# Side-chain replacements in a nanobody against a Trichomonas vaginalis protein

The target was a nucleoplasmin-like domain-containing protein from Trichomonas vaginalis.

Target sequence: METITIPYGKKVKVTVPSDSETTLTINGAAISVEKEIPTSGRVVIYLSSIQNGKAGPEIAIAPLTIGKAETCKLDYIFEPTNQFILSTKGDKIDVVVHTYLMNFEKPEIEILE

Starting nanobody, numbered sequentially along the chain: QVQLVESGGGLVQAGGSLRLSCAASGNFSSNNWWGWYRQTPGSQRELVATILGAPIGSAGNTNYVDSVKGRFTISGDNAKNTVYLQMSSLKPEDTAVYYCNLEDLELLSPEEYDYWGQGTQVTVSS

Backbone model:
Amino acid sequence: METITIPYGKKVKVTVPSDSETTLTINGAAISVEKEIPTSGRVVIYLSSIQNGKAGPEIAIAPLTIGKAETCKLDYIFEPTNQFILSTKGDKIDVVVHTYLMNFEKPEIEILE
Amino acid sequence: QVQLVESGGGLVQAGGSLRLSCAASGNFSSNNWWGWYRQTPGSQRELVATILGAPIGSAGNTNYVDSVKGRFTISGDNAKNTVYLQMSSLKPEDTAVYYCNLEDLELLSPEEYDYWGQGTQVTVSS
């Protein structure tokens, strides 16, 4: 299992390896505990699929709220070579997204702006 | 403003079933997120189940607390602005006040995105 940190205010581009024999699954997300988190706050996670080199619309896929729901289960599946962008809106809270690829494969991660 | 009204609670014997409903009125975005929570006296409100309501084609993402997996099903009817909690194989431990929650995912201010119902009592007798 691989974790992808999404810093607040950033977009993170993810590429599924072309030599992967299986799909990449996004199976969860959580508020990051790497930094001290505030006592309250909400952040919404967005996903955009890239097709033909163009990002599609950003779709809200989960809210995470301190003291209410700090983790969530997700079930988004991408084929080899697929690309997508993860981002957040809301409070200044980093999130982590959990992914799975077989055979110790790792996606390519690029932080945009 | 958005108002949420729960219904369908009541008294039921262990092993029985209930269906809770939560109807929303008012204006909110099509990009929304619904939850059922429950609370017993002296405890914090516990998440039970959630469903992503928007867009309509993505309304299949659901989450459940482990204690209700396989027994409870959350579902929605976008035409009626209503979500449901089908509860089966009820146990005395499921006794609580059940609250409906709606979040508007396009709004970022706490006073504007977060709506709660009044709660409905569910009592499971042994």

All structures here were computed, and every effect on binding is a prediction drawn from them, not a measurement.

## Round 1: Ala54Ile

The nanobody received isoleucine in place of Ala54, a CDR2 residue with no steady target contact. The call for this replacement was that predicted binding stayed about flat. Isoleucine found no lasting partner either, so its extra bulk probably had nothing to act on. The starting design remained the reference, the best design so far.

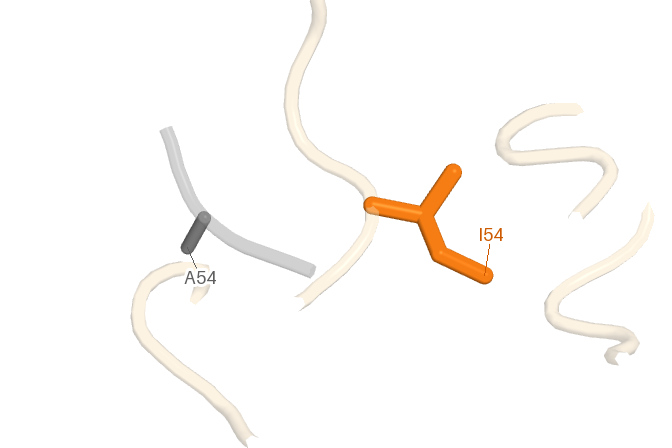
Ala54Ile, with the old side chain in gray and the new in orange; target residues, blue in these close-ups, are too distant to be drawn. Throughout, dashed lines are the polar contacts of just the one model drawn; only those that persist from model to model count as bonds in the text.

## Round 2: Tyr113Gln

Glutamine went in place of Tyr113, a CDR3 residue that lay against the target's Arg42. Set against the reference, the variant was far inferior in predicted binding, and was dropped. It could not be placed reliably on the target. An aromatic ring offers arginine a broad face to rest on, which glutamine presumably could not supply.

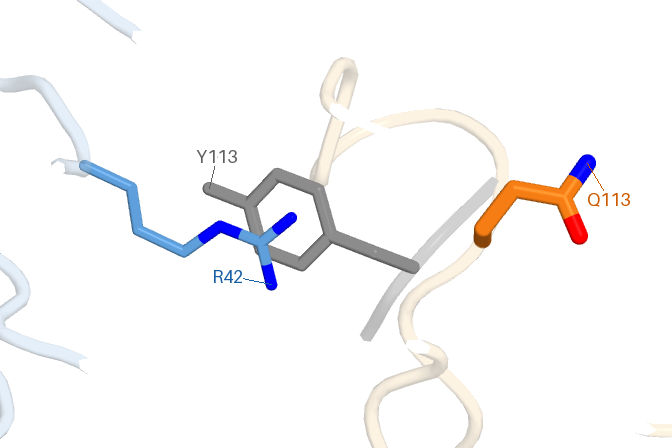
Tyr113Gln beside the target's Arg42.

## Round 3: Leu108Phe

Phenylalanine went in place of Leu108, in CDR3, which touched the target's Gly90. Applied to this nanobody, the replacement was predicted to benefit binding, and the variant became the reference. The ring kept that contact and also reached the target's Val44 and Lys89. It probably covered more nonpolar surface, which can include the hydrocarbon stem of a lysine.

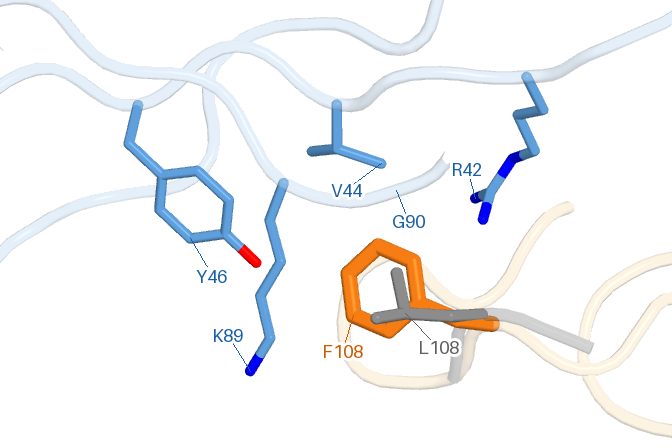
Leu108Phe with the target's Arg42, Val44, Tyr46, Lys89 and Gly90.

## Round 4: Glu103Asp

Aspartate went in place of Glu103, a CDR3 residue that formed salt bridges with the target's Arg42 and Lys68 and touched its Pro63. In terms of predicted binding, this was a step backward, and the reference stood.

The shorter acid kept the same partners. Elsewhere, the nanobody's Trp33, Phe108 and Tyr113 gained contact with the target's Ile61, Arg42 and Thr65, respectively, while its Tyr37 and Asn63 lost the target's Lys68 and Cys72. These mixed changes did not clearly explain the result.

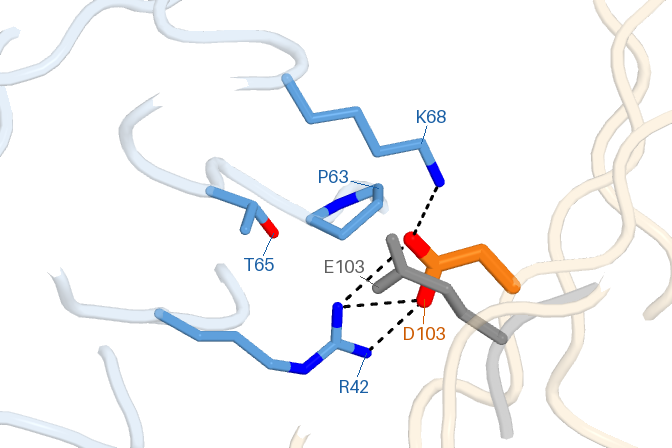
Glu103Asp with the target's Arg42, Pro63, Thr65 and Lys68.

## Round 5: Leu52Asn, Glu103Tyr, Phe108Leu

Asparagine went in place of Leu52, a CDR2 residue touching the target's Ile61. It came with tyrosine in place of the salt-bridging Glu103 and leucine in place of Phe108, which covered the target's Val44, Lys89 and Gly90. The call was that predicted binding fell sharply, and the set was discarded. No dependable complex emerged. Losing the acid between two positive target residues was a plausible cause, though the reversal of round 3 probably contributed.

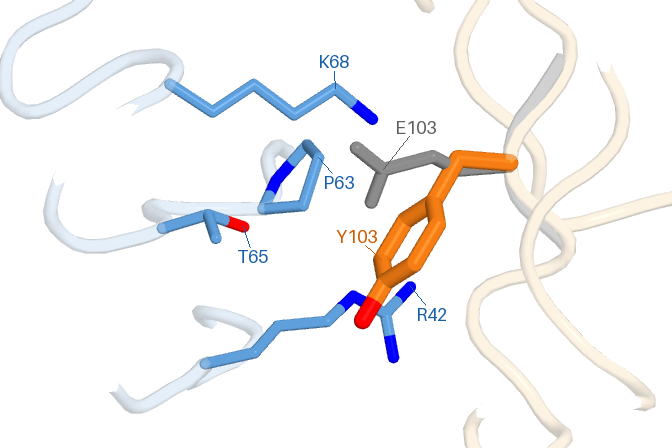
Glu103Tyr laid onto the earlier pose, with the target's Arg42, Pro63, Thr65 and Lys68.

## Round 6: Leu52Ile, Leu107Trp, Phe108Trp, Tyr113Asn

This round put isoleucine in place of Leu52, tryptophan in place of both Leu107 and Phe108, and asparagine in place of Tyr113. Leu107, in CDR3, had hydrogen-bonded through its backbone to the target's Arg42, the residue Tyr113 also touched. Against the reference, modelled binding was far inferior, and nothing was kept. The binding geometry was uncertain. Round 2 suggested that losing Tyr113 could suffice, so the tryptophans could not be judged separately.

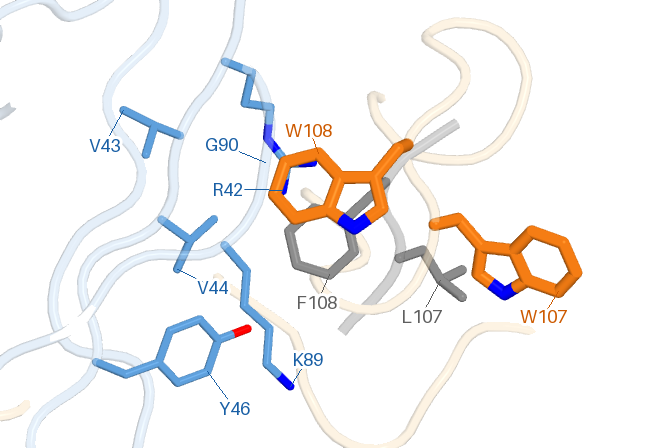
Phe108Trp and Leu107Trp with the target's Arg42, Val44, Tyr46, Lys89 and Gly90.

## Round 7: Trp33Tyr, Ile56Val, Gly57Ile, Glu103Asp

Tyrosine went in place of Trp33, a CDR1 residue resting on the target's Ala62 and Pro63, and aspartate in place of the salt-bridging Glu103. In CDR2, valine went in place of Ile56 and isoleucine in place of Gly57, neither a steady contact. Together, these were predicted to benefit binding, and all entered the reference.

Tyr33 and Asp103 kept their predecessors' partners, and the CDR2 pair still made no steady contact, leaving the gain unexplained. Aspartate alone had been unfavorable, so its companions apparently offset or altered its effect.

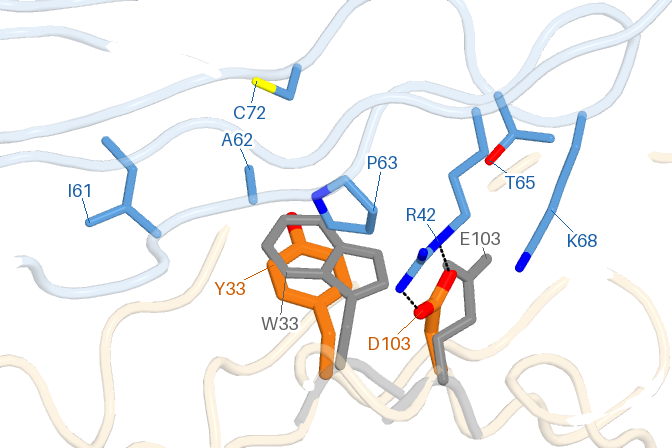
Glu103Asp and Trp33Tyr with the target's Arg42, Ala62, Pro63 and Lys68.

## Round 8: Tyr33Arg, Ser58Met, Leu105Val

Arginine went in place of Tyr33, which met the target's Ala62 and Pro63, and methionine in place of Ser58, a CDR2 residue without steady contact. Valine went in place of Leu105, which reached from CDR3 to the target's Val44, Ala60 and Pro63. For predicted binding, this was a large step backward, and the reference stood.

Arg33 hydrogen-bonded to the backbone of the target's Pro63 but lost its Ala62 and sat near its Lys68. Val105 lost the target's Ala60, and Asp103 its Pro63. Charge repulsion and thinner packing may have outweighed the new contacts of Met58 and Phe108 with the target's Tyr76 and Arg42, respectively.

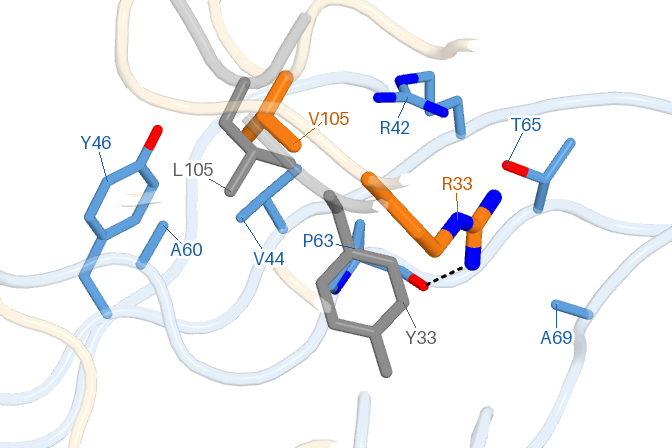
Leu105Val and Tyr33Arg with the target's Val44, Ala60 and Pro63.

## Round 9: Leu107Glu, Phe108Tyr, Asp114Tyr

CDR3 received glutamate in place of Leu107 and tyrosine in place of both Phe108 and Asp114. The old residues had engaged the target's Arg42, its Val44 patch and, by a salt bridge, its Lys68, respectively. The call was a steep drop in predicted binding, and the variant was set aside. The model gave no trustworthy arrangement. Removing an acid from the target's Lys68 may have hurt, as may adding a hydroxyl to a largely nonpolar contact.

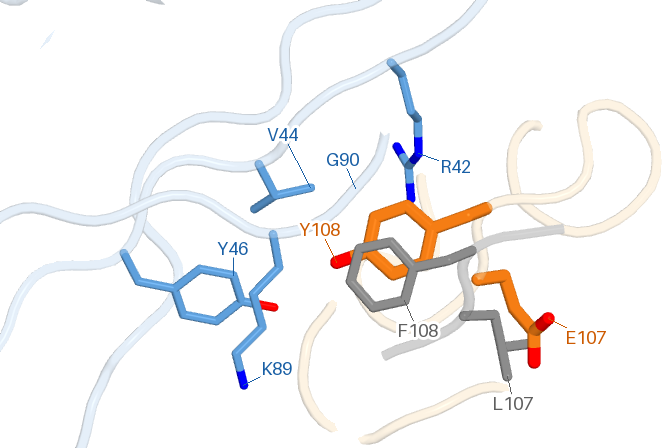
Phe108Tyr and Leu107Glu with the target's Arg42, Val44, Lys89 and Gly90.

## Round 10: Tyr33Met, Asp103Phe, Phe108Asn

Methionine went in place of Tyr33, phenylalanine in place of Asp103, and asparagine in place of Phe108. These positions had engaged the target's Pro63, its Arg42 and Lys68, and its Val44 patch, respectively. Compared with the reference, the variant was far inferior in predicted binding and went no further. Its placement was unreliable. The chemistry seemed mismatched, with a nonpolar ring offered to charges and a polar amide to a greasy surface.

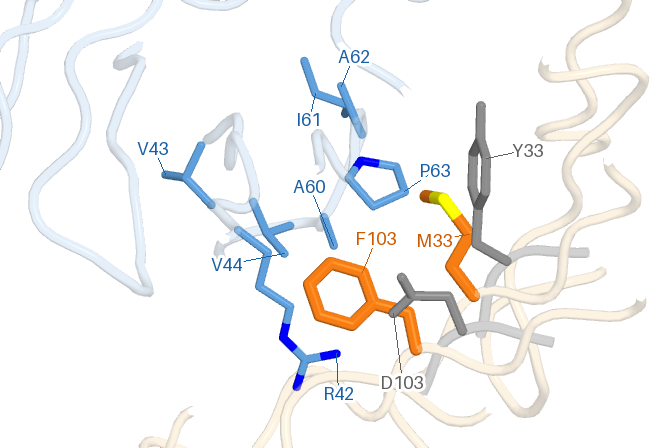
Asp103Phe and Tyr33Met with the target's Arg42, Val44, Ala62 and Pro63.

## Round 11: Tyr33Leu, Ser58Asp, Tyr113Glu

This round put leucine in place of Tyr33, aspartate in place of the noncontacting Ser58, and glutamate in place of Tyr113. The tyrosines had lain against the target's Pro63 and Arg42, respectively. The set was predicted to be highly detrimental to binding and was not kept. No convincing complex formed in the model. Glutamate can pair with arginine, but here it apparently could not make up for the missing rings.

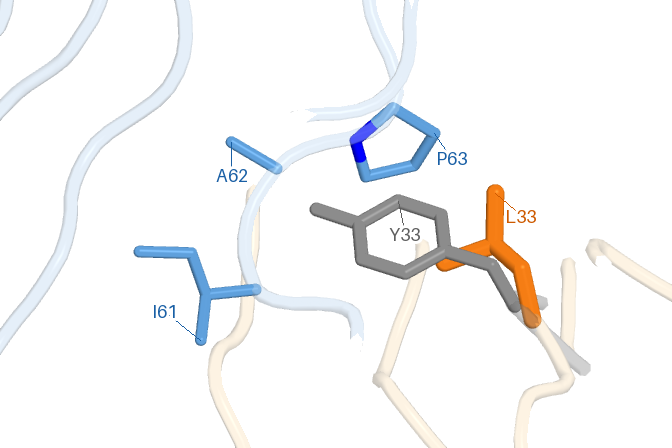
Tyr33Leu with the target's Ile61, Ala62 and Pro63.

## Round 12: Tyr33Gln, Phe108Pro, Tyr113Gly

Glutamine went in place of Tyr33, proline in place of Phe108, and glycine in place of Tyr113, changing the rings that met the target's Pro63, Val44 and Arg42. In terms of predicted binding, this fell far behind the reference, which stood.

The nanobody shifted. Gln33 kept only the target's Pro63, Pro108 and Gly113 made no steady contact, and Asp103 lost its salt bridge to the target's Lys68. The nanobody's Asn31 and Leu52 newly reached the target's Ala60 and Pro63, evidently without compensating. The rings had probably helped hold the original orientation.

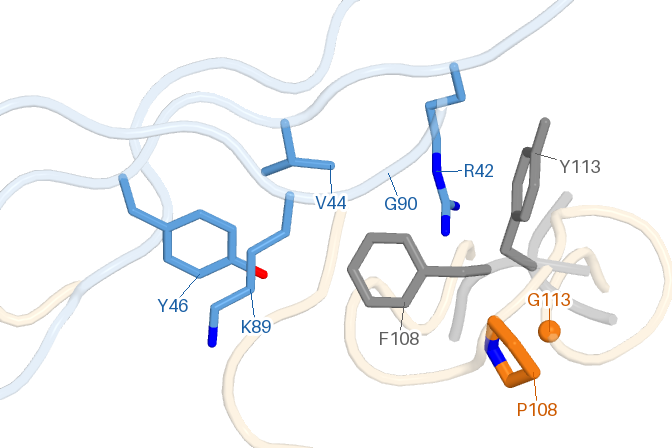
Phe108Pro and Tyr113Gly with the target's Arg42, Val44, Lys89 and Gly90.

## Round 13: Ser30Gly, Gly53Ile, Leu107Ala

Glycine went in place of Ser30 in CDR1 and isoleucine in place of Gly53 in CDR2, neither a steady contact. Alanine went in place of Leu107, whose backbone bonded to the target's Arg42. The call was that predicted binding rose, and this variant became the reference.

Ala107 kept the hydrogen bond, suggesting that the leucine side chain was dispensable. Gly30 and Ile53 gained no steady partners, so the contacts did not account for the improvement.

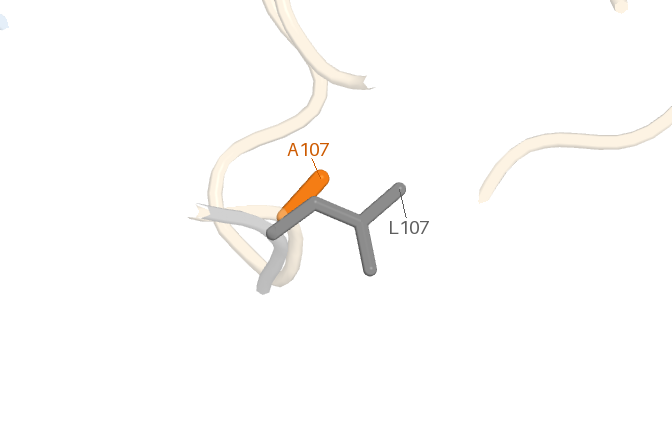
Leu107Ala, with no target residue near enough to be drawn.

## Round 14: Tyr33Gln, Leu52Trp, Ala107Lys, Tyr113Gly

Glutamine went in place of Tyr33 and tryptophan in place of Leu52, beside the target's Pro63 and Ile61, respectively. Lysine went in place of Ala107 and glycine in place of Tyr113, both partners of the target's Arg42. Set against the reference, this variant had far inferior predicted binding and was dropped. Its position on the target was unresolved. The target's Arg42 had lost its aromatic partner and may also have repelled the lysine.

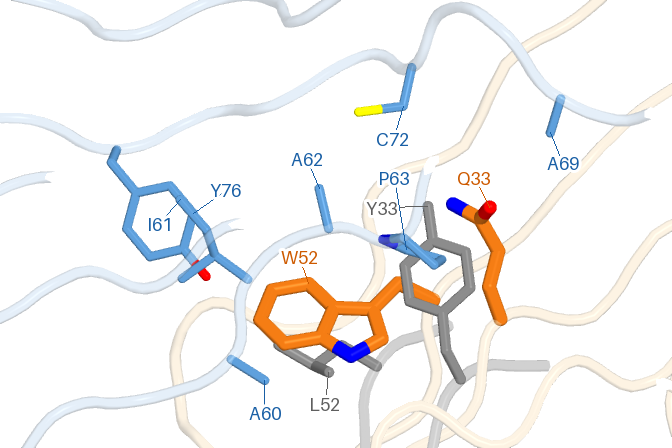
Tyr33Gln and Leu52Trp with the target's Ile61, Ala62 and Pro63.

## Round 15: Leu52Trp, Ala107Lys, Tyr113Gly

Tyr33 stayed, while tryptophan again went in place of Leu52, lysine in place of Ala107, and glycine in place of Tyr113, at the contacts with the target's Ile61 and Arg42. This set was predicted to harm binding severely, leaving the reference unchanged. Again no reliable placement appeared. Keeping Tyr33 was therefore not enough, and losing Tyr113 remained the likeliest cause.

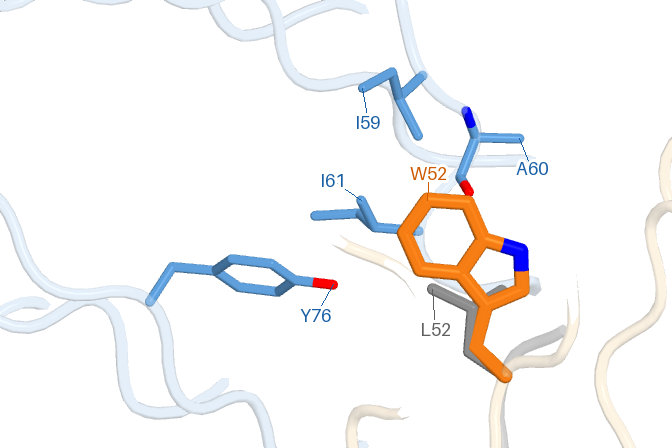
Leu52Trp laid onto the earlier pose, with the target's Ile59, Ala60, Ile61 and Tyr76.

## Round 16: Asn31Lys, Ile57Leu, Asn101Asp

Lysine went in place of Asn31, a CDR1 residue that grazed the target's Ala60, and leucine in place of Ile57, which had no steady contact. Aspartate went in place of Asn101, a CDR3 residue hydrogen-bonded to the target's Lys68. For predicted binding, this was a major step backward, and none was kept.

Lys31 had no steady partner, Leu57 reached the target's Ile59, and Asp101 formed a salt bridge with its Lys68. These contacts did not explain the decline. Possibly another acid near the nanobody's Asp103 and Asp114 concentrated too much negative charge.

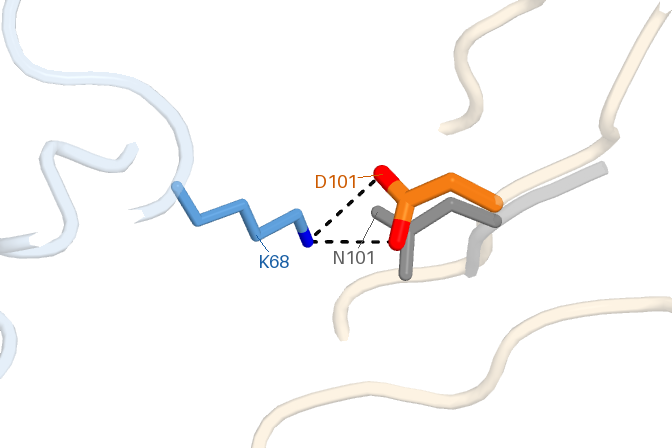
Asn101Asp beside the target's Lys68.

## Round 17: Tyr33Val, Ile57Leu, Leu105Ile, Tyr113Met

Valine went in place of Tyr33 and isoleucine in place of Leu105, both neighbors of the target's Pro63. Leucine went in place of the noncontacting Ile57, and methionine in place of Tyr113, the partner of the target's Arg42. The call was that predicted binding dropped steeply, and the reference stood. The complex could not be modelled with confidence. Nonpolar character alone seemed insufficient where rings had been, although no replacement was isolated.

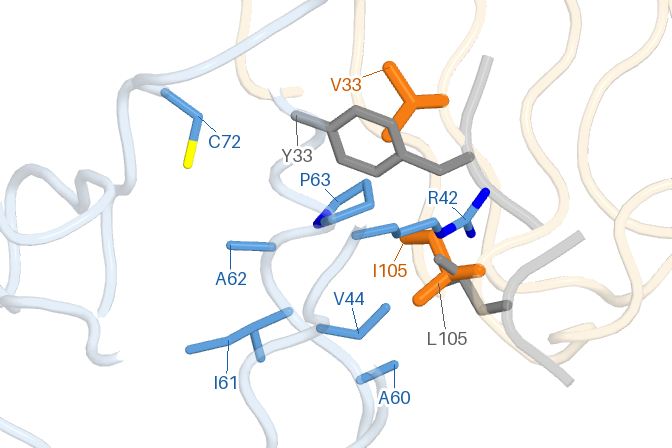
Leu105Ile and Tyr33Val with the target's Arg42, Val44, Ala60, Ala62 and Pro63.

## The final design

The best design came from round 13 and carried the replacements of rounds 3, 7 and 13. Its predicted binding was far better than the start's, and its interface was modelled with confidence.

Final sequence: QVQLVESGGGLVQAGGSLRLSCAASGNFSGNNYWGWYRQTPGSQRELVATILIAPVISAGNTNYVDSVKGRFTISGDNAKNTVYLQMSSLKPEDTAVYYCNLDDLEAFSPEEYDYWGQGTQVTVSS

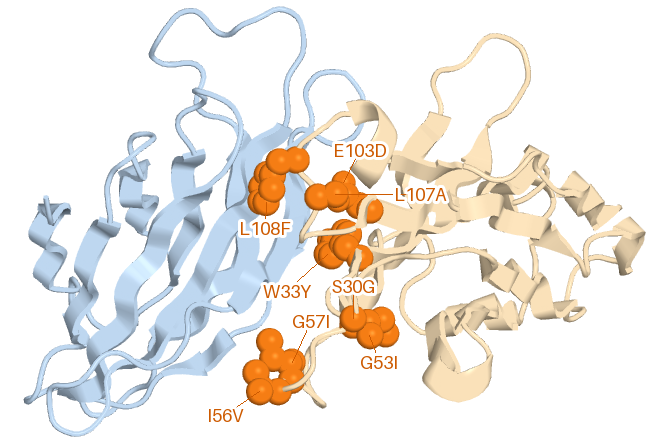
The final complex, with the target in pale blue, the nanobody in pale orange, and side chains differing from the start as orange spheres.

## What this target wants from a binder

The predictions favored a CDR3 that surrounded the target's Arg42 with the ring of Tyr113, an acid at 103, and backbone hydrogen bonds from Asp104 and Ala107. The target's Lys68 was met by that same acid, along with the nanobody's Asp114, neutral Asn101 and framework Trp116. Aspartate at 103 was favored only together with other replacements.

The nonpolar surfaces suited Phe108 against the target's Val44, Lys89 and Gly90, Leu105 against its Val44, Ala60 and Pro63, and an aromatic residue at 33 against its Ala62 and Pro63. The nanobody's Leu52 and Val56 covered the target's Ile61 and Ile59, while framework Asn63 and Asp66 engaged its Lys73, though the nanobody's like-charged Lys69 lay close by.

The clearest single-replacement evidence favored keeping Tyr113 and choosing phenylalanine over leucine at 108. Less certainly, since these replacements came in groups, the predictions argued against removing the acids at 103 or 114, losing the ring at 33, shortening Leu105, adding an acid at 101, or bringing positive charge near the target's Arg42 and Lys68.